# Designing an antibody Fv against a DUF4177 protein

A lysine projects from a helix of the target, a DUF4177 domain-containing protein from Acidobacteriota, toward both chains of an antibody Fv. Every structure and binding verdict here comes from prediction rather than measurement.

Target: MTKWQYRTVDWGEVRKIGAKVTGEDFIDANVDAGLNTIGSEGWELVGVYVDGYTEHRTNKGVELLSSSRYVKYTFKRVAPEQS

Starting Fv: VH: EVQLQESGPSLVKPSQTLSLTCSVTGDSVASGFWSWIRKFPGNKLEYMGYIIPDGSAYYHPSLKSRISITRDTSKNQYYLQLNSVTTEDTATYYCASVLTRVWGAGTTVTVSS VL: DIVLTQSPATLSVTPGDSVSLSCRASQSVLRILHWYQQKSHESPRLLIKYANTLQSGIPSRFSGSGSGTDFTLSINSVETEDFGMYFCQQDFTAIDTFGGGTKLEIK

Computed backbone of the complex, before any changes:
């Protein structure tokens, strides 16, 4: 029976991992490098989601505004067996 | 709980090589991101460089010609070498975990004749 | 390089006062800005990460705000143990930079 281990990492940490690996300041490339680094440890990306909003009230109603600080990445991998 | 502890000489003569060791407990040096940071007299902080899991190191441009960061994964340690030191290298040196932002207690190094 | 400018350089207060410390970045670091406290002869202690996330074990009188280039650390009702140096740090770039610090001292 396959058992899964899960890990959730926010955008800022994914980008930071990438920046440290690439040595560059390019946001998109650093997100990719961060994801690839996490993937090289056996993690599969299974979800990306917004974990927060800023409400903005207008004359047409309430708008929900998102930003990169609320983006989360959830990964899974096969859980290590106990020997 | 990751813990970091710096060790090395407190006094180094000009033109010599400053060598420091960071001993890490509670996490693996082999899989982590590890940095060296120094604080000058006057409280200015400088991020000197870091080492990543594949063993590659990256350095502040002003230090690139004379700095080396290395590791020994079997001892769970990583190292700083700073060549050709001058009195301007007098500082408190810290090792730190990049990802958890935990710092060692620091070791003060004076460069003096 | 992203330059972080902290102000004021020194802030003299009486315990019980509420204070705000400023950190201004030379270009946007989004919310990738962290605050540390450093007391004399101690290692820096992380207070706030990502502009406004209070770290476990840090008293709730500490708070952070801001994004982009302008950031504020607030201390509501300063206690005697709060006196010391405060630094901001950005790790948006691969080589981190730090502010020059604000010394919080007793009046």
């Amino acid at each position: 029976m396959t058992k899964w281990q899960y890990r959730t990492v926010d955008w800022g940490e994914v980008r930071k991992i990438g920046a440290k690996v690439t040595g560059e300041d390019f946001i998109d490339a650093n997100v990719d490098a961060g994801l690839n680094t996490i993937g090289s440890e056996g993690w599969e990306l299974v979800g990306v989601y917004v974990d927060g909003y800023t409400e903005h009230r207008t004359n047409k109603g309430v708008e929900l505004l998102s930003s990169s600080r609320y983006v989360k990445y959830t990964f899974k991998r096969v859980a290590p067996e106990q020997s | 709980e990751v813990q970091l502890q710096e060790s090395g000489p407190s006094l180094v003569k000009p033109s010599q090589t400053l060598s420091l060791t960071c001993s890490v407990t509670g996490d693996s040096v082999a899989s982590g991101f590890w940095s060296w940071i120094r604080k000058f007299p006057g409280n200015k902080l400088e991020y000197m460089g870091y080492i990543i899991p594949d063993g590659s190191a990256y350095y502040h441009p002003s230090l690139k010609s004379r700095i080396s960061i290395t590791r020994d994964t079997s001892k769970n340690q990583y190292y700083l070498q700073l060549n050709s030191v001058t009195t301007e290298d007098t500082a408190t040196y810290y090792c730190a975990s990049v990802l958890t932002r935990v710092w060692g207690a620091g070791t003060t190094v004076t460069v003096s004749s | 390089d992203i330059v972080l400018t902290q102000s004021p350089a020194t802030l003299s207060v009486t315990p019980g006062d509420s204070v705000s410390l400023s950190c201004r970045a030379s270009q946007s670091v989004l919310r990738i800005l962290h605050w540390y406290q450093q007391k004399s002869h101690e290692s820096p202690r992380l207070l706030i990460k990502y502009a406004n996330t209070l770290q476990s074990g840090i008293p709730s009188r500490f708070s952070g705000s801001g994004s982009g280039t302008d950031f504020t650390l607030s201390i509501n009702s300063v206690e005697t143990e709060d006196f010391g140096m405060y630094f901001c740090q950005q790790d948006f770039t691969a080589i981190d930079t730090f502010g020059g610090g604000t010394k919080l001292e007793i009046k």

That lysine is K20. Binder residues are marked HC (heavy chain) or LC (light chain), and unmarked residues are the target's. Numbering is sequential along each chain, not by an antibody scheme. Each round makes substitutions in the template, the best design so far.

## Round 1

Q: Does HC V98R gain or lose predicted affinity relative to the template?

A: It loses a great deal. In CDR-H3, the valine lies against K20 and its backbone hydrogen-bonds to K16. The variant has no reliable pose, but a long cation probably suits these lysines poorly.

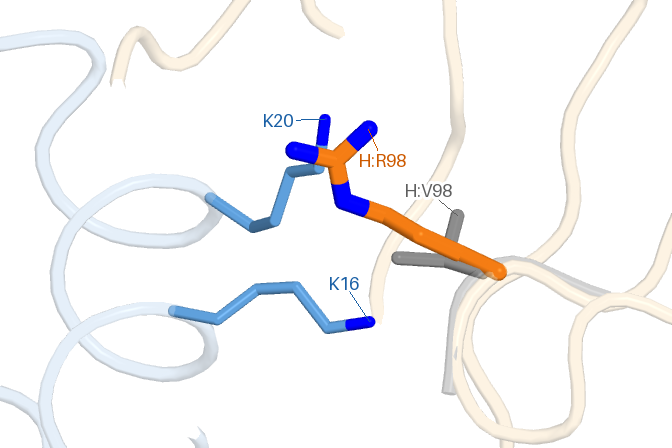
HC V98R overlaid on the template pose near K16 and K20, with the old side chain gray, the new orange and target residues blue. These views use one predicted model apiece and draw its polar contacts as dashes; the text counts only contacts that most of the models share.

## Round 2

Q: Evaluate HC Y50E: better binder, worse binder, or equivalent?

A: A worse binder, by prediction. This CDR-H2 tyrosine rests against K20 and hydrogen-bonds to its backbone. Glutamate leaves the pose uncertain, which suggests that opposite charge cannot replace the ring and hydroxyl.

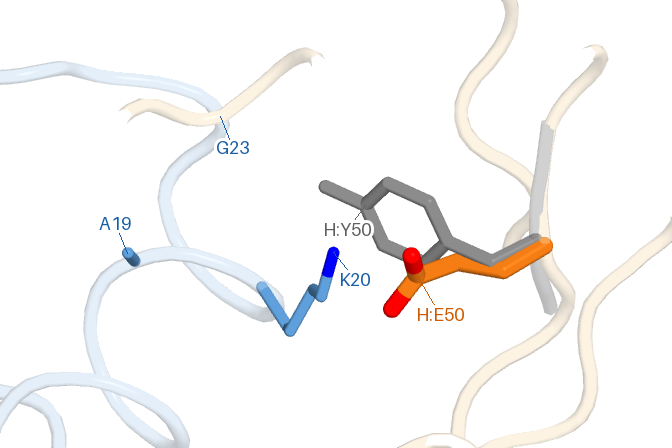
HC Y50E overlaid near A19, K20 and G23.

## Round 3

Q: What would you expect HC Y50T + HC L99I to do to binding strength?

A: Probably weaken it sharply. Threonine is likely too short for the tyrosine's K20 contacts, while isoleucine reshapes the CDR-H3 side chain touching I17. No dependable pose emerges, and either could be responsible.

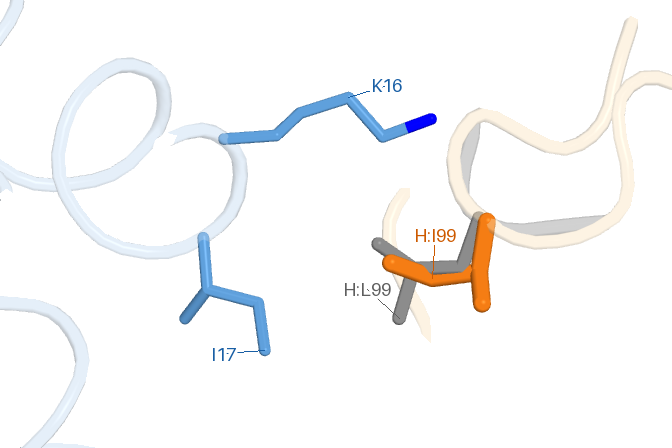
HC L99I overlaid near K16 and I17.

## Round 4

Q: Does HC F33N + HC Y50S + LC D96Y weaken the predicted interaction?

A: Yes, severely. HC F33 in CDR-H1 covers I17, K20 and V21, and LC D96 in CDR-L3 forms a salt bridge with K20. Removing both along with HC Y50 plausibly dismantles the lysine's pocket, though the pose is too uncertain to show it.

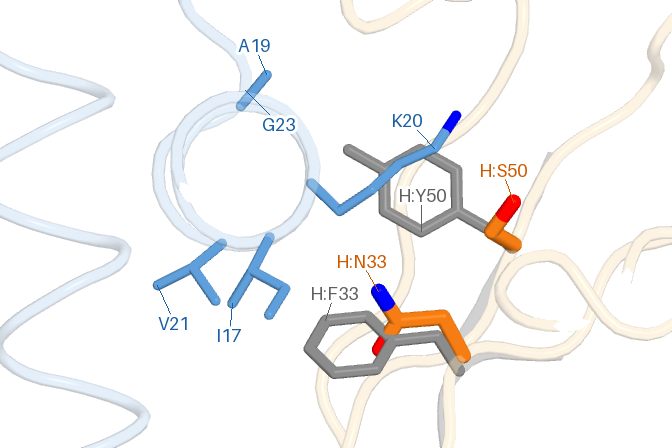
HC F33N and HC Y50S overlaid near I17, A19, K20, V21 and G23.

## Round 5

Q: Does HC Y50D + LC F92Y gain or lose predicted affinity?

A: It loses heavily. The ring beside K20 disappears again, and a hydroxyl is added to the CDR-L3 phenylalanine touching R15 and I27. With no trustworthy pose, round 2 casts suspicion on the aspartate without clearing LC F92Y.

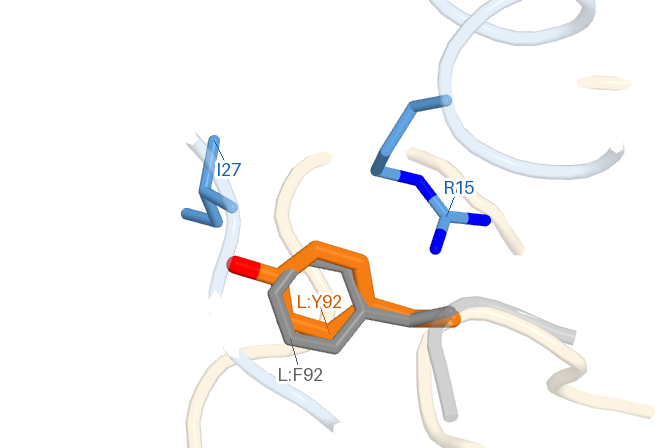
LC F92Y overlaid near R15 and I27.

## Round 6

Q: Is HC V98S + HC L99V + LC A94M better, worse or equivalent?

A: Much worse, as modelled. The HC substitutions trim nonpolar surface beside K20 and I17, while methionine adds length where CDR-L3 meets G23. Lost packing or crowding could explain it, but the pose is unresolved.

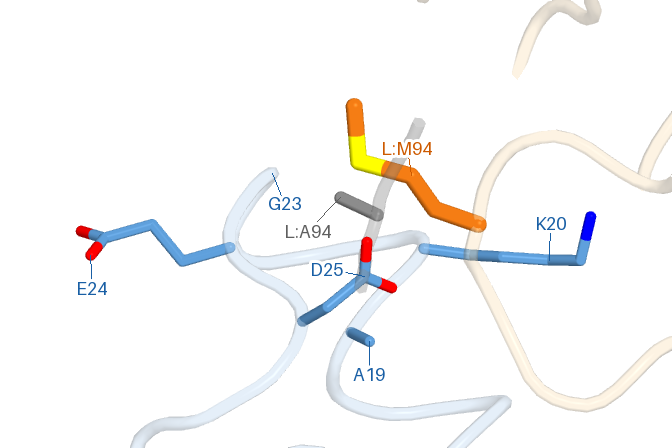
LC A94M near A19, K20, G23, E24 and D25.

## Round 7

Q: What would you expect LC I32M to do to binding strength?

A: Probably strengthen it greatly, so it becomes the template. The CDR-L1 isoleucine only grazes W11, G12 and R15, whereas methionine settles against G12. A flexible, unbranched side chain may fit better where glycine leaves the helix exposed.

Elsewhere, HC Y58 gains contact with T22, LC Y50 leaves G12, and LC R31 loses its hydrogen bond to the R69 backbone.

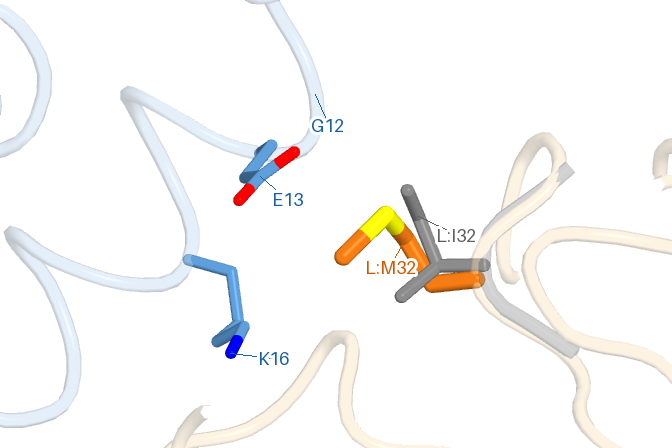
LC I32M near G12, E13 and K16, with the old binder laid onto the new pose.

## Round 8

Q: Does HC Y58F + LC A94V weaken the predicted interaction?

A: No, it tightens, and both are carried forward. In CDR-H2, phenylalanine gives up a hydrogen bond to the V21 backbone but stays against T22 and G23. Valine keeps alanine's backbone bonds to K20 and D25 and extends its packing from G23 to A19, E24 and D25. LC M32 also reaches E13. Broader packing may help, but this round credits neither substitution individually.

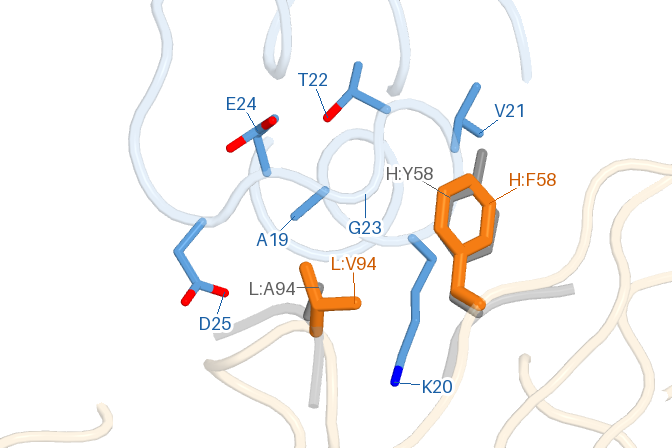
LC A94V and HC Y58F near A19, K20 and the V21–D25 stretch.

## Round 9

Q: Does HC I52V + HC R101Y + LC Q55E gain or lose predicted affinity?

A: It gains, and all three join the template. In CDR-H3, tyrosine replaces a positive charge near K16 with a hydrogen bond to it. The CDR-H2 valine withdraws from V21 and just brushes K20, and LC position 55 in CDR-L2 has no lasting target contact either way. HC L99 gains packing with I17, and LC Y50 with K16. Relieved repulsion is a plausible cause, though it is not isolated.

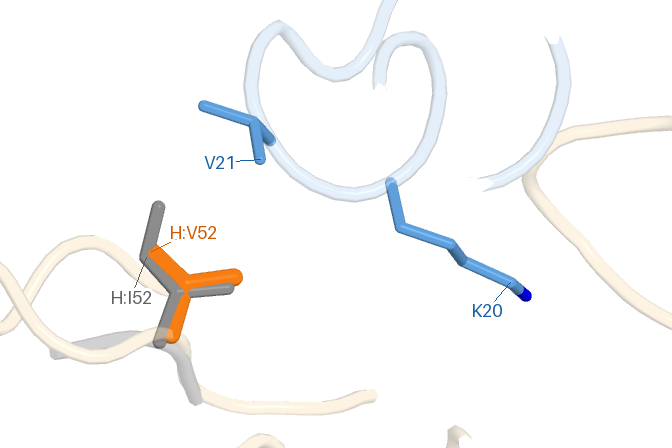
HC I52V near K20 and V21.

## Round 10

Q: Evaluate LC Y50F: better, worse or equivalent?

A: A worse binder in the model. This CDR-L2 tyrosine touches and hydrogen-bonds to both E13 and K16. Phenylalanine retains only the E13 packing, so the hydroxyl appears to matter.

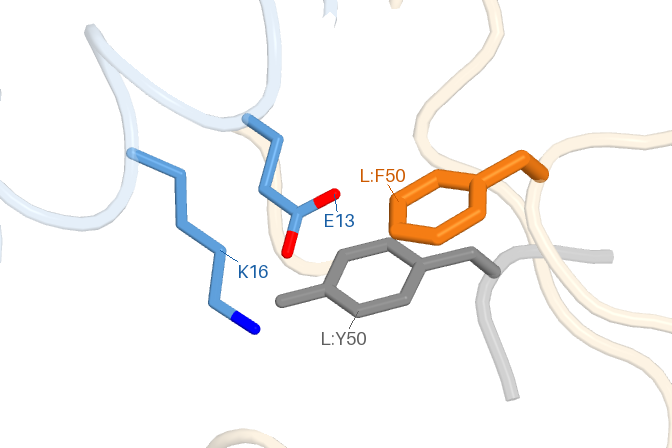
LC Y50F near E13 and K16.

## Round 11

Q: What would you expect from HC V52I + HC F58N + LC V94A?

A: Probably weaker binding. Isoleucine regains V21, but asparagine leaves T22 and scarcely reaches G23. Alanine keeps its backbone bonds while its packing shrinks to G23. Thinner coverage around that loop may explain the loss.

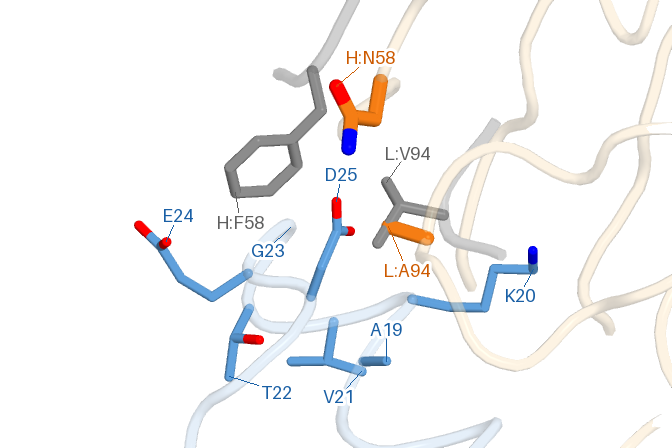
LC V94A and HC F58N near A19, K20 and the V21–D25 stretch.

## Round 12

Q: Does HC Y50D + HC L99V + LC R31T weaken the predicted interaction?

A: Yes, drastically. Together they remove the ring beside K20, shorten the side chain meeting I17 and take away the CDR-L1 charge paired with D10. No credible pose remains to apportion the loss.

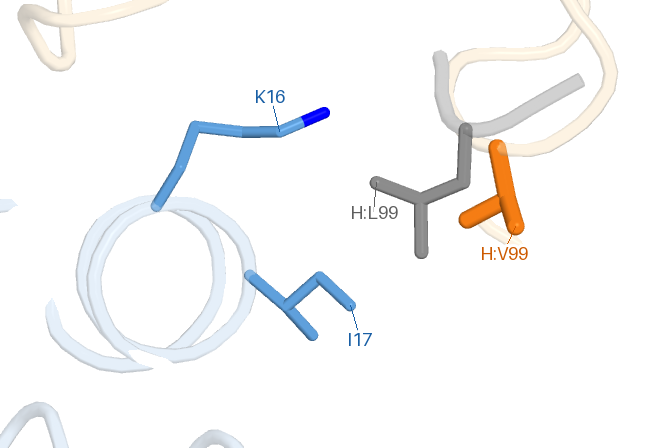
HC L99V overlaid near K16 and I17.

## Round 13

Q: Does HC F33K + HC Y101N + LC D96E gain or lose predicted affinity?

A: It loses substantially, and the pose becomes doubtful. Lysine puts a like charge beside K20, replacing a ring that now touches K20, V21 and T37. Asparagine may fall short of K16, and the longer glutamate may misalign the K20 salt bridge. Any of these could contribute.

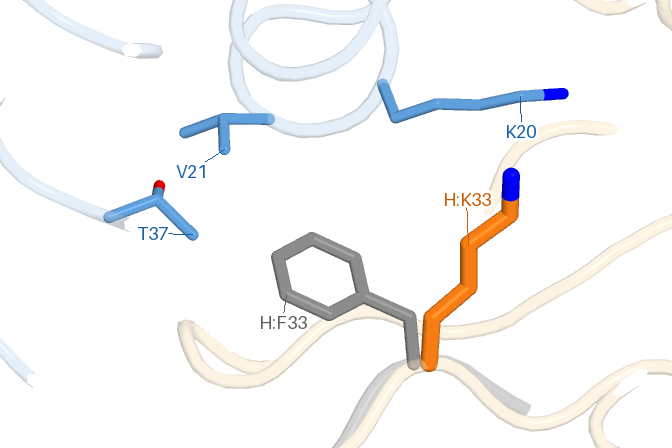
HC F33K overlaid near K20, V21 and T37.

## Round 14

Q: Evaluate LC V94A alone: better, worse or equivalent?

A: About equivalent by prediction, so valine stays. Packing with A19, E24 and D25 disappears, while the G23 contact and the backbone bonds to K20 and D25 survive. Valine's extra contacts seem dispensable, which points to the HC substitutions in round 11 and cautions against crediting valine for round 8.

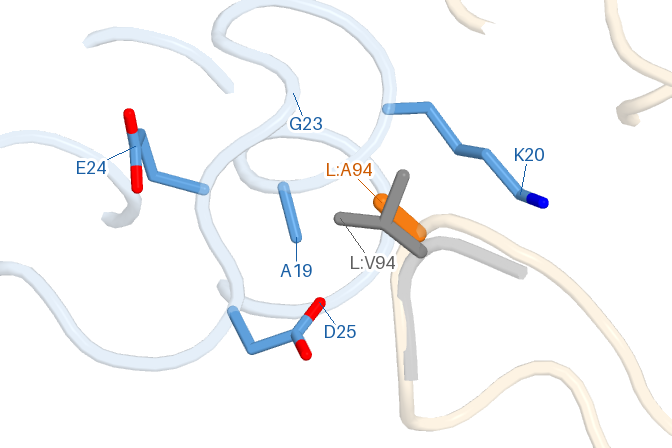
LC V94A near A19, K20, G23, E24 and D25.

## Round 15

Q: What would you expect HC V52E + LC V94I to do to binding strength?

A: Probably weaken it greatly. Glutamate brings charge to a position whose earlier isoleucine touched nonpolar V21. The new LC isoleucine may crowd the G23–D25 loop, as methionine may in round 6. Without a reliable pose, both explanations are tentative.

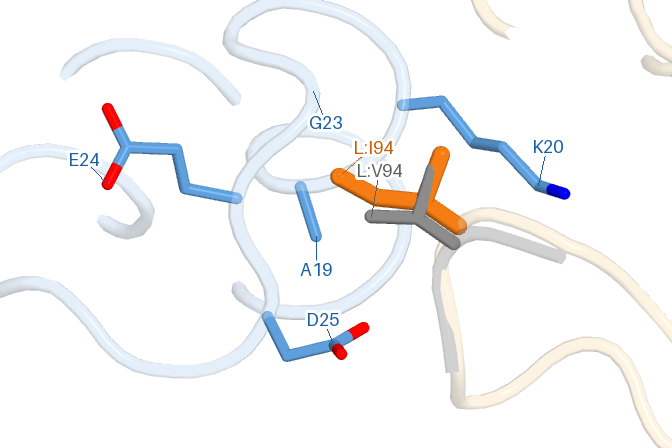
LC V94I overlaid near A19, K20, G23, E24 and D25.

## Round 16

Q: Does HC S56N + HC F58Y + LC R31N weaken the predicted interaction?

A: No, it is essentially unaffected, and the template stands. Tyrosine adds V21 packing and hydrogen bonds to the V21 and T22 backbones, while LC N31 trades the D10 salt bridge for a hydrogen bond. HC position 56 in CDR-H2 makes no persistent contact either way. The changes may offset each other, or each may matter little.

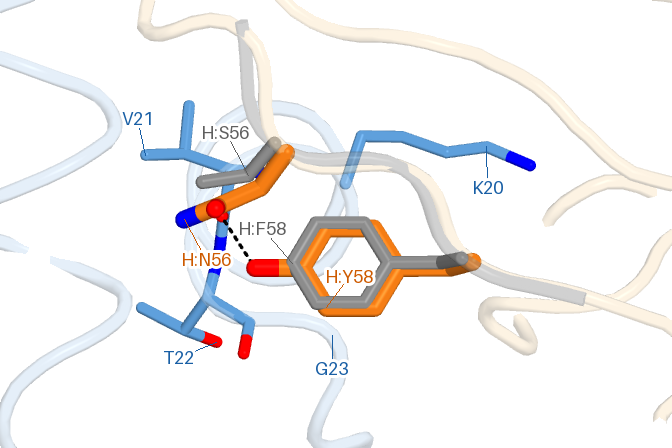
HC F58Y and HC S56N near K20, V21, T22 and G23.

## Round 17

Q: Does LC Y50R gain or lose predicted affinity?

A: It loses affinity. Arginine forms salt bridges with D10 and E13 but gives up the tyrosine's packing and its bond to K16. LC R31 also loses its D10 salt bridge, so the arginines may compete for that acid.

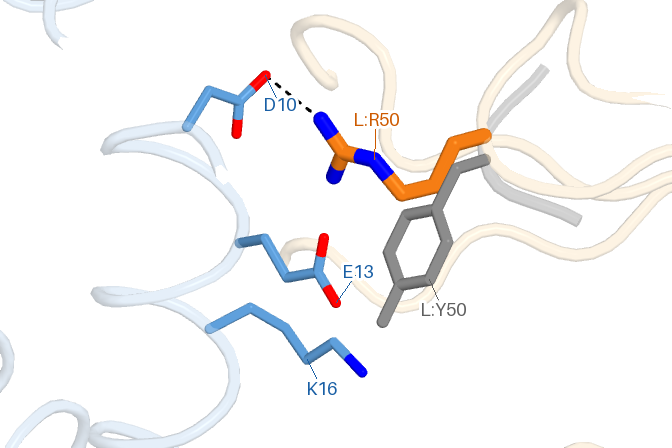
LC Y50R near D10, E13 and K16.

## What the target wants

The best design comes from round 9 and is predicted to bind far better than the start, with a confidently modelled interface. It carries HC I52V + Y58F + R101Y and LC I32M + Q55E + A94V.

Final Fv: VH: EVQLQESGPSLVKPSQTLSLTCSVTGDSVASGFWSWIRKFPGNKLEYMGYIVPDGSAFYHPSLKSRISITRDTSKNQYYLQLNSVTTEDTATYYCASVLTYVWGAGTTVTVSS VL: DIVLTQSPATLSVTPGDSVSLSCRASQSVLRMLHWYQQKSHESPRLLIKYANTLESGIPSRFSGSGSGTDFTLSINSVETEDFGMYFCQQDFTVIDTFGGGTKLEIK

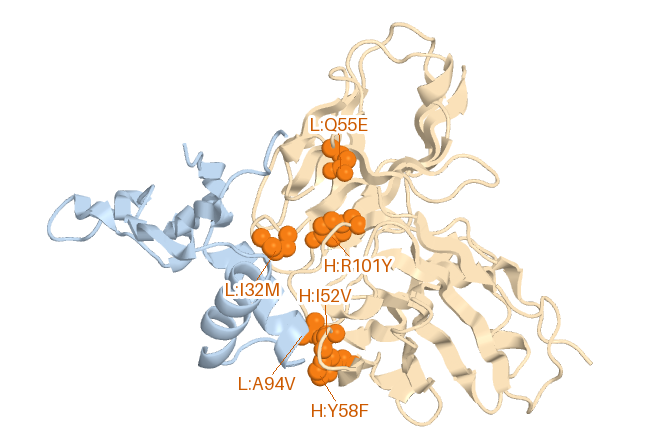
The final complex, with the target pale blue, the binder pale orange and side chains that differ from the start as orange spheres.

The predictions favor enclosing K20 with aromatic HC F33 and HC Y50, compact HC V98 and acidic LC D96, with HC L99 against I17. Of these, only HC positions 50 and 98 are tested singly.

Near G12, they favor flexible LC M32, the clearest single gain. E13 and K16 suit the ring and hydroxyl of LC Y50, and K16 also pairs with LC D91 and neutral HC Y101. The loop around G23 suits an aromatic at HC position 58 and alanine or valine at LC position 94.

The predictions argue against adding positive charge beside K16 or K20, replacing either chain's Y50 and, less certainly, going beyond valine's size at LC position 94. Extra contacts or salt bridges alone do not ensure stronger predicted binding.